# Fitting a minibinder to a Mucorales BTB domain

One tyrosine on this target offers a binder a ring to lean against, a hydroxyl for hydrogen bonding and a stretch of strand backbone to pair with. It belongs to a potassium channel tetramerisation-type BTB domain-containing protein from the Mucorales fungi.

The target sequence, which may be a single domain of that protein: MFETSQSTLGRDTNSLLATMFSGRHPISAESDGSYFIDRDPSHFRLVLNYLRDLRIPPTVLQDVKIRQELLQEAKYYRIDGLINILQ

The starting design, a 92-residue minibinder: NPANTAEAVMELVRIDGELYYELRGEHRGETVIVKLRAKLRPDMSEEERREDREDGRFPLRNIGYAIIARELGVANVRITDNMEASERALLQ

Structure prediction before any mutation:
């Protein structure tokens, strides 16, 4: 379950996302005014877990393919701490 | 605080023959829509359909939520999840 309750975890996750997107989210509006998410969601859970814990599991760091794919997502979302860990 | 909370519905929609998972948020007469393409086919197993719905829910509840909150200027977004019902209506 991704949406946490309106309790502690849900508010913390949404606050971190709002901070990450403040002033400049990476997804532009389409010509009709809607927003289209054109990213593979495969690693987004890892991004969210990093924002909560400020850690990446060693198994992810040891998998060269996943590490490189996650680095591209970290760059897309401009998460410097994660970029530094994955480089 | 209702003045600082947008209402949003999450559902499967068909647009020009293509299927999308959509989060449509509304607040004070303004509307923001976030969508991603659904990969549902009629020949999928129920387990495969369930997995695709979760692949849609996850980005919408996180990225979609954040976009709607920012664009509508609210602190909170209350999501009504209508994914299974909308799928039944569209795919019969």
């Amino acid at each position: 379950m991704f949406e946490t309750s309106q309790s502690t975890l849900g508010r913390d996750t949404n606050s971190l996302l709002a901070t990450m997107f403040s002033g400049r989210h990476p997804i532009s509006a389409e010509s009709d005014g809607s927003y289209f998410i054109d990213r593979d969601p495969s690693h987004f859970r890892l991004v969210l877990n990093y924002l909560r814990d400020l850690r990446i599991p060693p198994t992810v760091l040891q998998d060269v393919k996943i590490r490189q794919e996650l680095l591209q997502e970290a760059k897309y979302y401009r998460i410097d701490g994660l970029i530094n860990i994955l480089q | 605080n209702p003045a600082n909370t947008a209402e949003a519905v999450m559902e499967l929609v068909r647009i020009d023959g293509e299927l999308y998972y959509e989060l449509r948020g509304e607040h004070r007469g303004e509307t923001v829509i976030v969508k991603l393409r659904a990969k549902l086919r009629p020949d999928m197993s129920e387990e495969e359909r369930r997995e695709d719905r979760e692949d849609g829910r996850f980005p919408l509840r996180n990225i979609g939520y954040a976009i709607i909150a920012r664009e509508l200027g609210v602190a909170n977004v209350r999501i009504t999840d209508n994914m299974e019902a909308s799928e039944r209506a569209l795919l019969q």

The binder's third strand pairs with that tyrosine, target Y35, and with target I37. Its helix lies across a largely hydrophobic surface that includes target F44, L48 and Y77. All structures here are computed rather than measured, as is every verdict on whether binding rises, falls or holds.

Each design mutates the template, meaning the best binder so far.

## K35Y+G64R+Y65W

How does K35Y+G64R+Y65W change binding? It sharply erodes predicted binding.

In the template, binder K35 forms a salt bridge with target D32 from the pairing strand, while binder Y65 touches target N14 from the helix. Tyrosine cannot keep that bridge, and arginine may crowd the spot where binder G64 grazes target I37. The design has no reliable modelled pose, so these remain inferences.

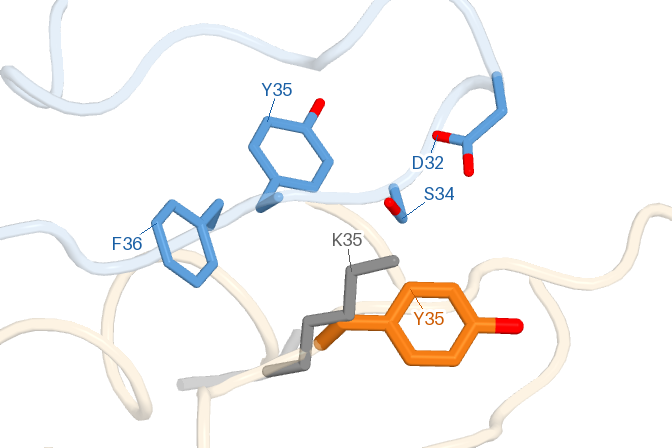
K35Y overlaid on the template's pose, with the old side chain gray, the new one orange, and target D32, S34, Y35 and F36 blue. Dashes in these pictures mark polar contacts in a single prediction; only those that persist from model to model count as bonds in the text.

## D55Y+R61Y+I63T

What's the binding outcome of D55Y+R61Y+I63T? A predicted reduction.

All three positions are helical, but only binder I63 is well engaged, nestling against target I37, F44 and Y77. Binder D55 skims target P41, and binder R61 has no steady partner. A polar threonine in a greasy pocket is a plausible cause, though no trustworthy pose emerges to confirm it.

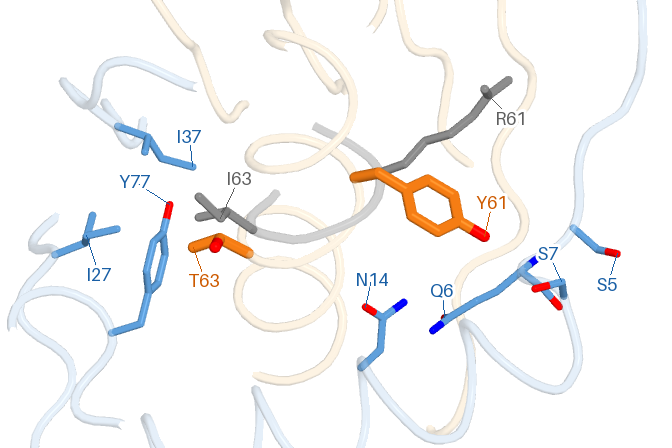
I63T and R61Y, with target residues including N14, I27, I37 and Y77.

## F58L

Is binding gained or reduced with F58L? Gained, and by a wide predicted margin.

Leucine meets the same target residues as phenylalanine: F44, R45 and L48. Elsewhere, binder P59 now reaches target F44 and binder K39 forms a salt bridge with target D40, while the bridge from binder K35 to target D32 disappears. The smaller side chain may let the helix settle more comfortably. This design becomes the template.

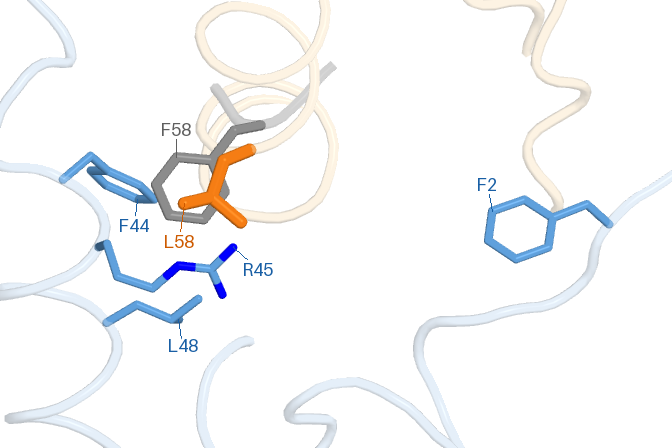
F58L beside target F2, F44, R45 and L48.

## V34M+A75F+T80K

Will the target be bound less tightly after V34M+A75F+T80K? Yes, far less tightly, by prediction.

Binder V34 sits on the pairing strand against target Y35 and I37, whereas binder A75 and T80 make no consistent contact. Valine favors strands, and the longer methionine may not fit here. With no dependable pose, harm from the other mutations is also possible.

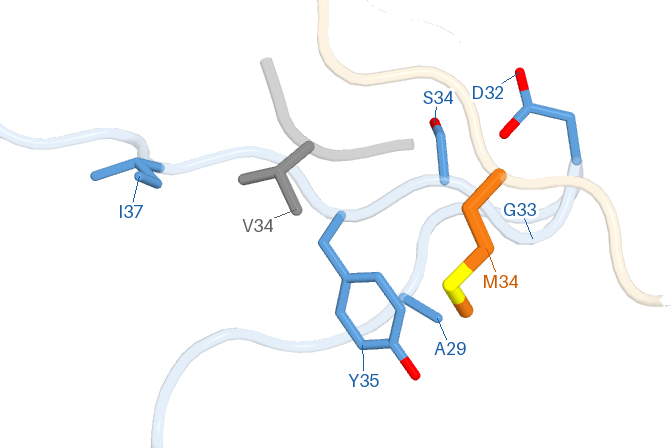
V34M overlaid on the template's pose, near target S34, Y35 and I37.

## Y20D+I63T+V77I

Does Y20D+I63T+V77I hold the target more firmly than the template does? No, the computed hold is much weaker.

Aspartate removes the ring that binder Y20, on the second strand, rests against target F36. Threonine again brings a hydroxyl to the pocket of target I37, F44 and Y77. Binder V77 has no regular contact to lose. Either loss of hydrophobic surface could matter, but the design cannot be placed with confidence.

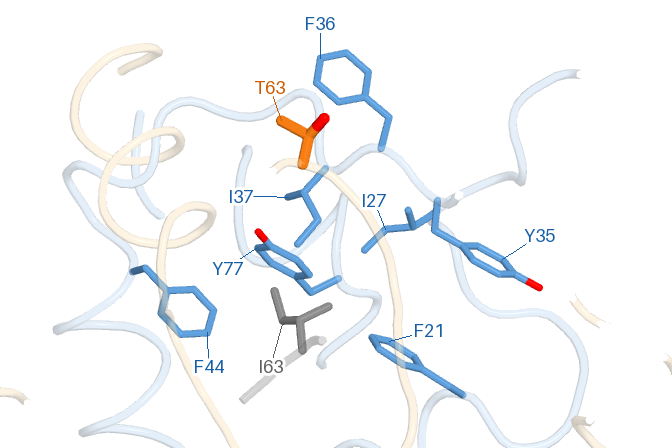
I63T overlaid on the template's pose, among target F21, I37, F44 and Y77.

## I33R+L58Q+N76T

What does I33R+L58Q+N76T do to binding? It leaves predicted binding about as it is.

Binder R33 keeps the backbone hydrogen bond to target Y35 but loses contact with target S34. Binder Q58 touches target F44 while letting go of R45 and L48, and binder position 76 stays uninvolved. Gains may offset this: binder R37 meets target F36 and forms a salt bridge with target D38, and binder P59 reaches target P41. The template stays.

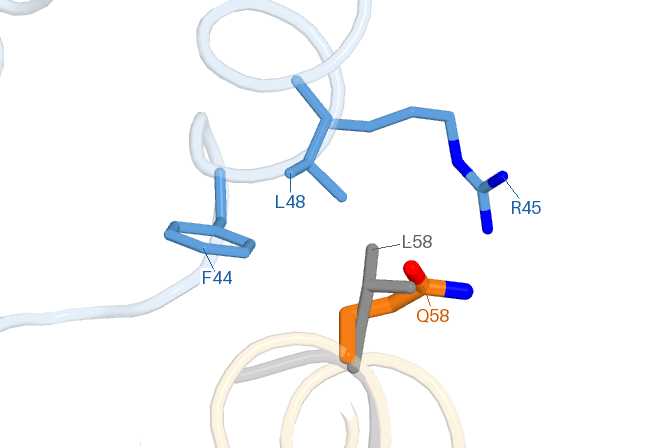
L58Q beside target F44, R45 and L48.

## V34F+I67Q+I79H

What comes of V34F+I67Q+I79H? A large drop in predicted binding.

Binder V34 and I67 both lean on target Y35, from the strand and helix respectively, while binder I79 only brushes target F2. Adding bulk on one side of the tyrosine and polarity on another could spoil the fit, although there is no credible pose to inspect.

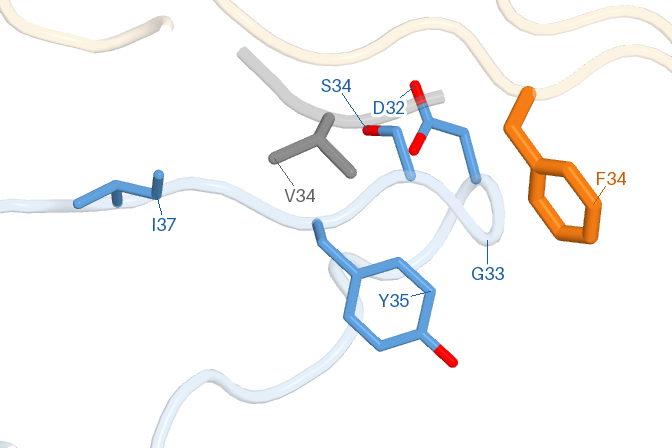
V34F overlaid on the template's pose, near target S34, Y35 and I37.

## L36A+L58I+A75V

Does binding rise or fall with L36A+L58I+A75V? It is predicted to fall steeply.

Isoleucine branches closer to the backbone than leucine, so it may fit poorly against target F44, R45 and L48. Binder L36 only grazes target F36 and I37, but could support the binder's own fold, and binder A75 has no steady target contact. The pose is too uncertain to settle the cause.

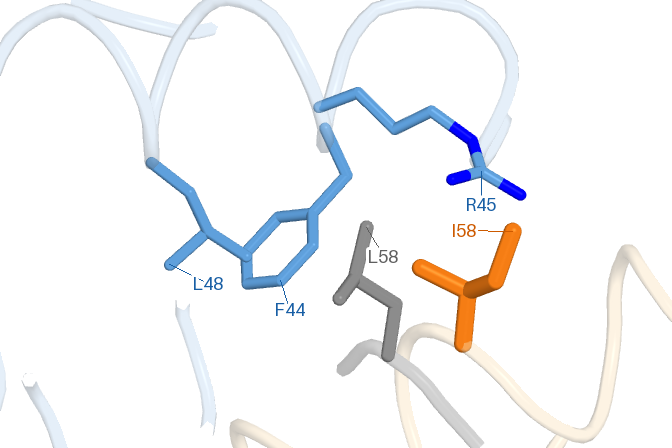
L58I beside target F44, R45 and L48.

## I33L+P59V+I63V

Will I33L+P59V+I63V loosen the binder's grip? No, the modelled grip is tighter.

Where binder P59 touches only target F44, valine also reaches target I37 and P41, and it restores the backbone NH that proline lacks. Binder V63 keeps its hold on target I37, F44 and Y77 and adds F21, despite being smaller. Binder L33 preserves the old strand contacts.

Further along the helix, binder I67 and R70 gain contact with target H25, and the arginine also meets target R24. This suggests a better seated helix, though no single mutation can take the credit. All three enter the template.

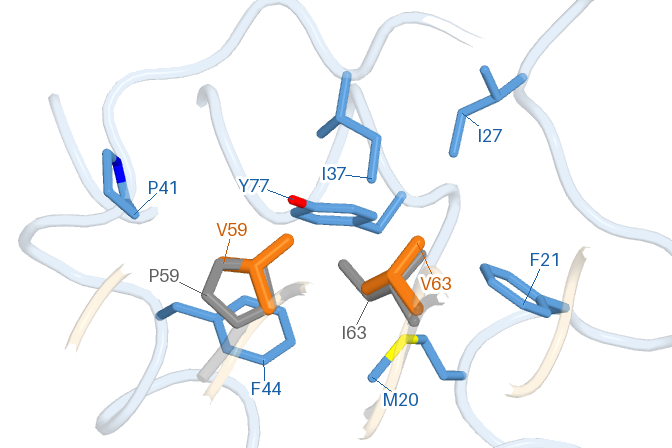
I63V and P59V among target F21, I37, P41, F44 and Y77.

## Y20F+G56A+R70Q

Is the target held more firmly after Y20F+G56A+R70Q? Yes, more firmly, according to the prediction.

Binder R70 hydrogen bonds to the backbone of target G23. Glutamine, whose amide can both donate and accept, keeps that bond and adds one to the backbone of target H25. Binder E71 gains a salt bridge with target R24, perhaps helped by the removal of a neighboring positive charge.

Binder F20 still rests on target F36, now joined by binder R37. Binder A56 has no steady partner but may stabilize the helix. The three mutations share the credit and are carried forward.

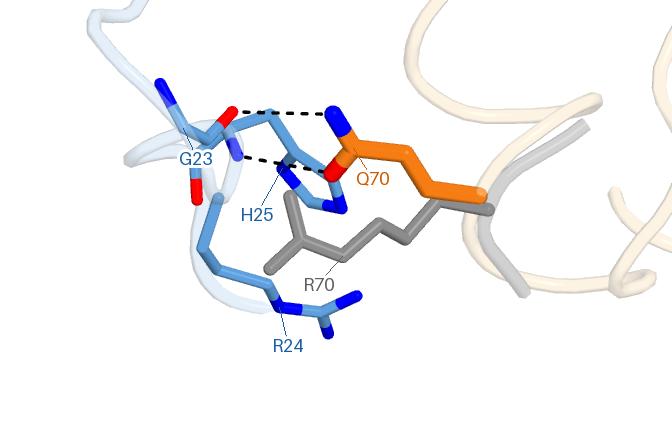
R70Q beside target G23, R24 and H25.

## D55M+V63I+Q70L

How does D55M+V63I+Q70L affect binding? It greatly weakens computed binding.

Binder L70 stays against the target loop but cannot make glutamine's hydrogen bonds, and the salt bridge from binder E71 to target R24 goes too. Binder I63 loses target M20 and F21, both of which valine reaches in the current template. Binder M55 touches target P41 just as aspartate does, making it the least obvious suspect.

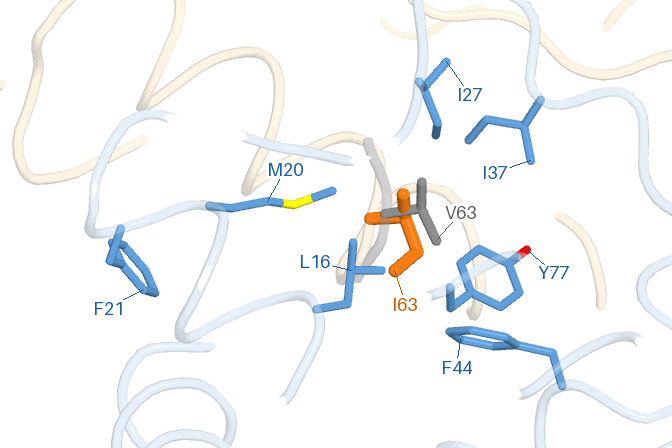
V63I among target M20, F21, I37, F44 and Y77.

## E11T+V59P+E71P

What's the outcome of E11T+V59P+E71P? A severe reduction in expected binding.

In the template, binder V59 fits against target I37, P41 and F44, while binder E71 makes polar links to target R24, H25 and Y35. Prolines replace both side chains and may distort the helix. Binder E11, on the first strand, makes no lasting target contact. No convincing pose is found.

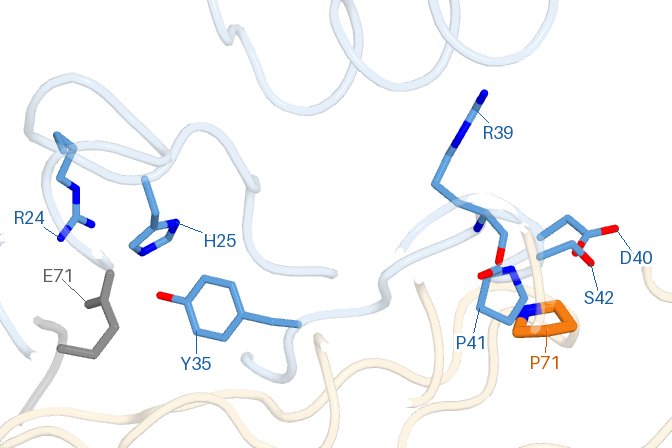
E71P overlaid on the template's pose, with target residues including R24, H25 and Y35.

## L58I+I67Q+E71M

Is binding gained or lost with L58I+I67Q+E71M? Lost, and the predicted loss is large.

Binder M71 still touches target H25 and Y35, but without glutamate's hydrogen bonds or its salt bridge to target R24. Binder Q67 gains a hydrogen bond to target H25 while losing target I27, and binder I58 no longer reaches target L48. Even the unchanged binder Q70 loses its bonds to the loop backbone, suggesting that these polar contacts support one another. A new contact between binder Y65 and target N14 does not compensate.

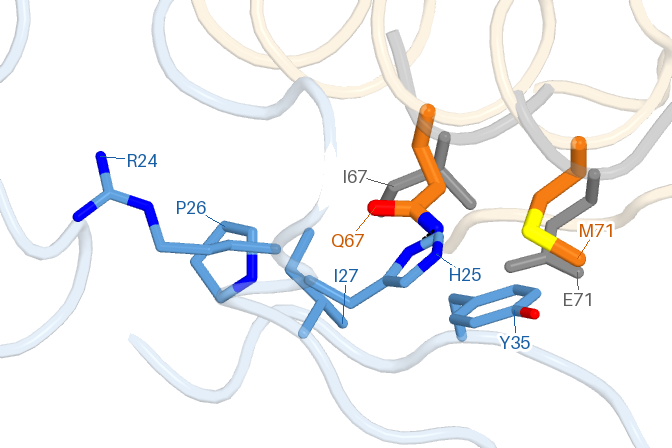
I67Q and E71M beside target R24, H25, I27 and Y35.

## L58F+V63I+Q70R

Will the target be bound less tightly after L58F+V63I+Q70R? Yes, predicted binding is much looser.

Each mutation restores a starting residue, and each sheds contacts. Binder F58 misses target F44, binder I63 misses target M20 and F21, and binder R70 touches target H25 without bonding to the loop backbone. Binder A66 also leaves target F21, and the salt bridge to target R24 breaks. Together, the larger side chains may prop the helix out of position.

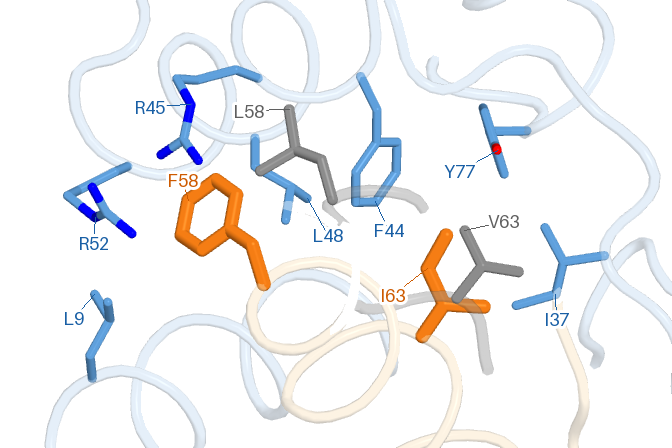
V63I and L58F with target I37, F44, R45, L48 and Y77.

## L36R

Does L36R give a firmer hold than the template? No, a far weaker one is predicted.

Binder L36, on the pairing strand, rests against target P41 in the template. Arginine instead hydrogen bonds to the backbone of target I37 and R39, and new contacts link binder R37 to target D38 and binder I67 to target I37. However, binder K39 loses its salt bridge with target D40, and binder V59 leaves target P41. The new bonds apparently cannot repay the disruption around that proline.

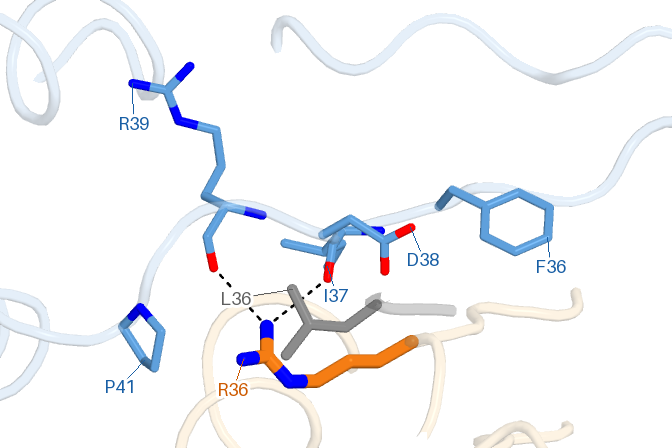
L36R beside target I37, D38, R39 and P41.

## Y65F

How does Y65F change binding? Predicted binding stays about the same.

Binder Y65 touches target L17 from the helix. Phenylalanine moves to target T13, while binder A66 picks up target L17. The hydroxyl seems dispensable, but removing it brings no clear benefit, so the template is kept.

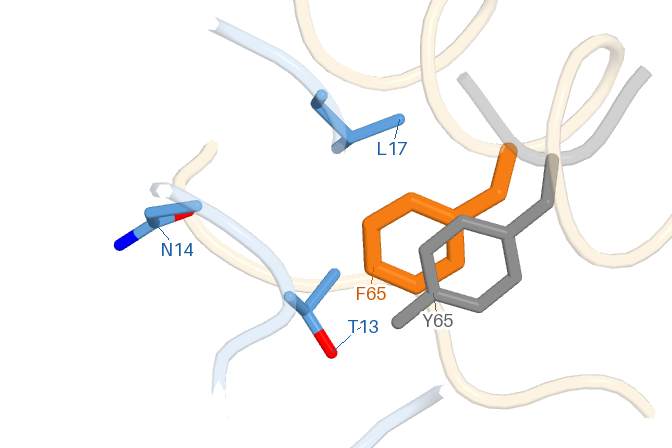
Y65F beside target T13, N14 and L17.

## The best design: Y20F+I33L+G56A+F58L+P59V+I63V+R70Q

The best design combines F58L, I33L+P59V+I63V and Y20F+G56A+R70Q. It is predicted to bind far better than the start, with a confidently modelled interface.

Its sequence: NPANTAEAVMELVRIDGELFYELRGEHRGETVLVKLRAKLRPDMSEEERREDREDARLVLRNVGYAIIAQELGVANVRITDNMEASERALLQ

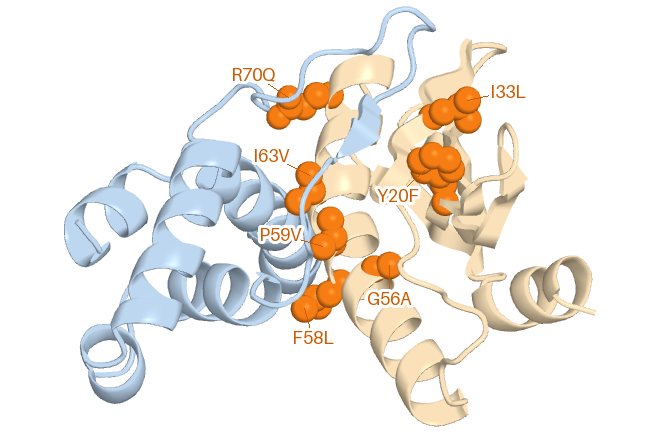
The final complex, with the target pale blue, the binder pale orange, and side chains that differ from the start as orange spheres.

## What this target wants

The predictions favor a binder strand whose positions 33 and 35 pair with the backbone of target Y35 and I37. Around that pairing, they favor a compact valine at binder position 34, leucine at 36 against target P41, an aromatic ring at 20 against target F36, and lysine at 39 opposite target D40.

Along the binder helix, modest hydrophobic side chains fare best near target F44: leucine at 58 and valine at 59 and 63. Only the leucine's benefit is shown in isolation. Toward the target's G23 to H25 loop, the preference turns polar. Binder Q70 bonds to the loop backbone and binder E71 links target R24, H25 and Y35, with binder I67 providing hydrophobic support.

The predictions argue against phenylalanine at binder position 58 and arginine at 36. Less certainly, since these mutations come in groups, they also discourage extra bulk at 34, isoleucine at 58, threonine or isoleucine at 63, glutamine at 67, prolines in the helix, and hydrophobic replacements at 70 and 71.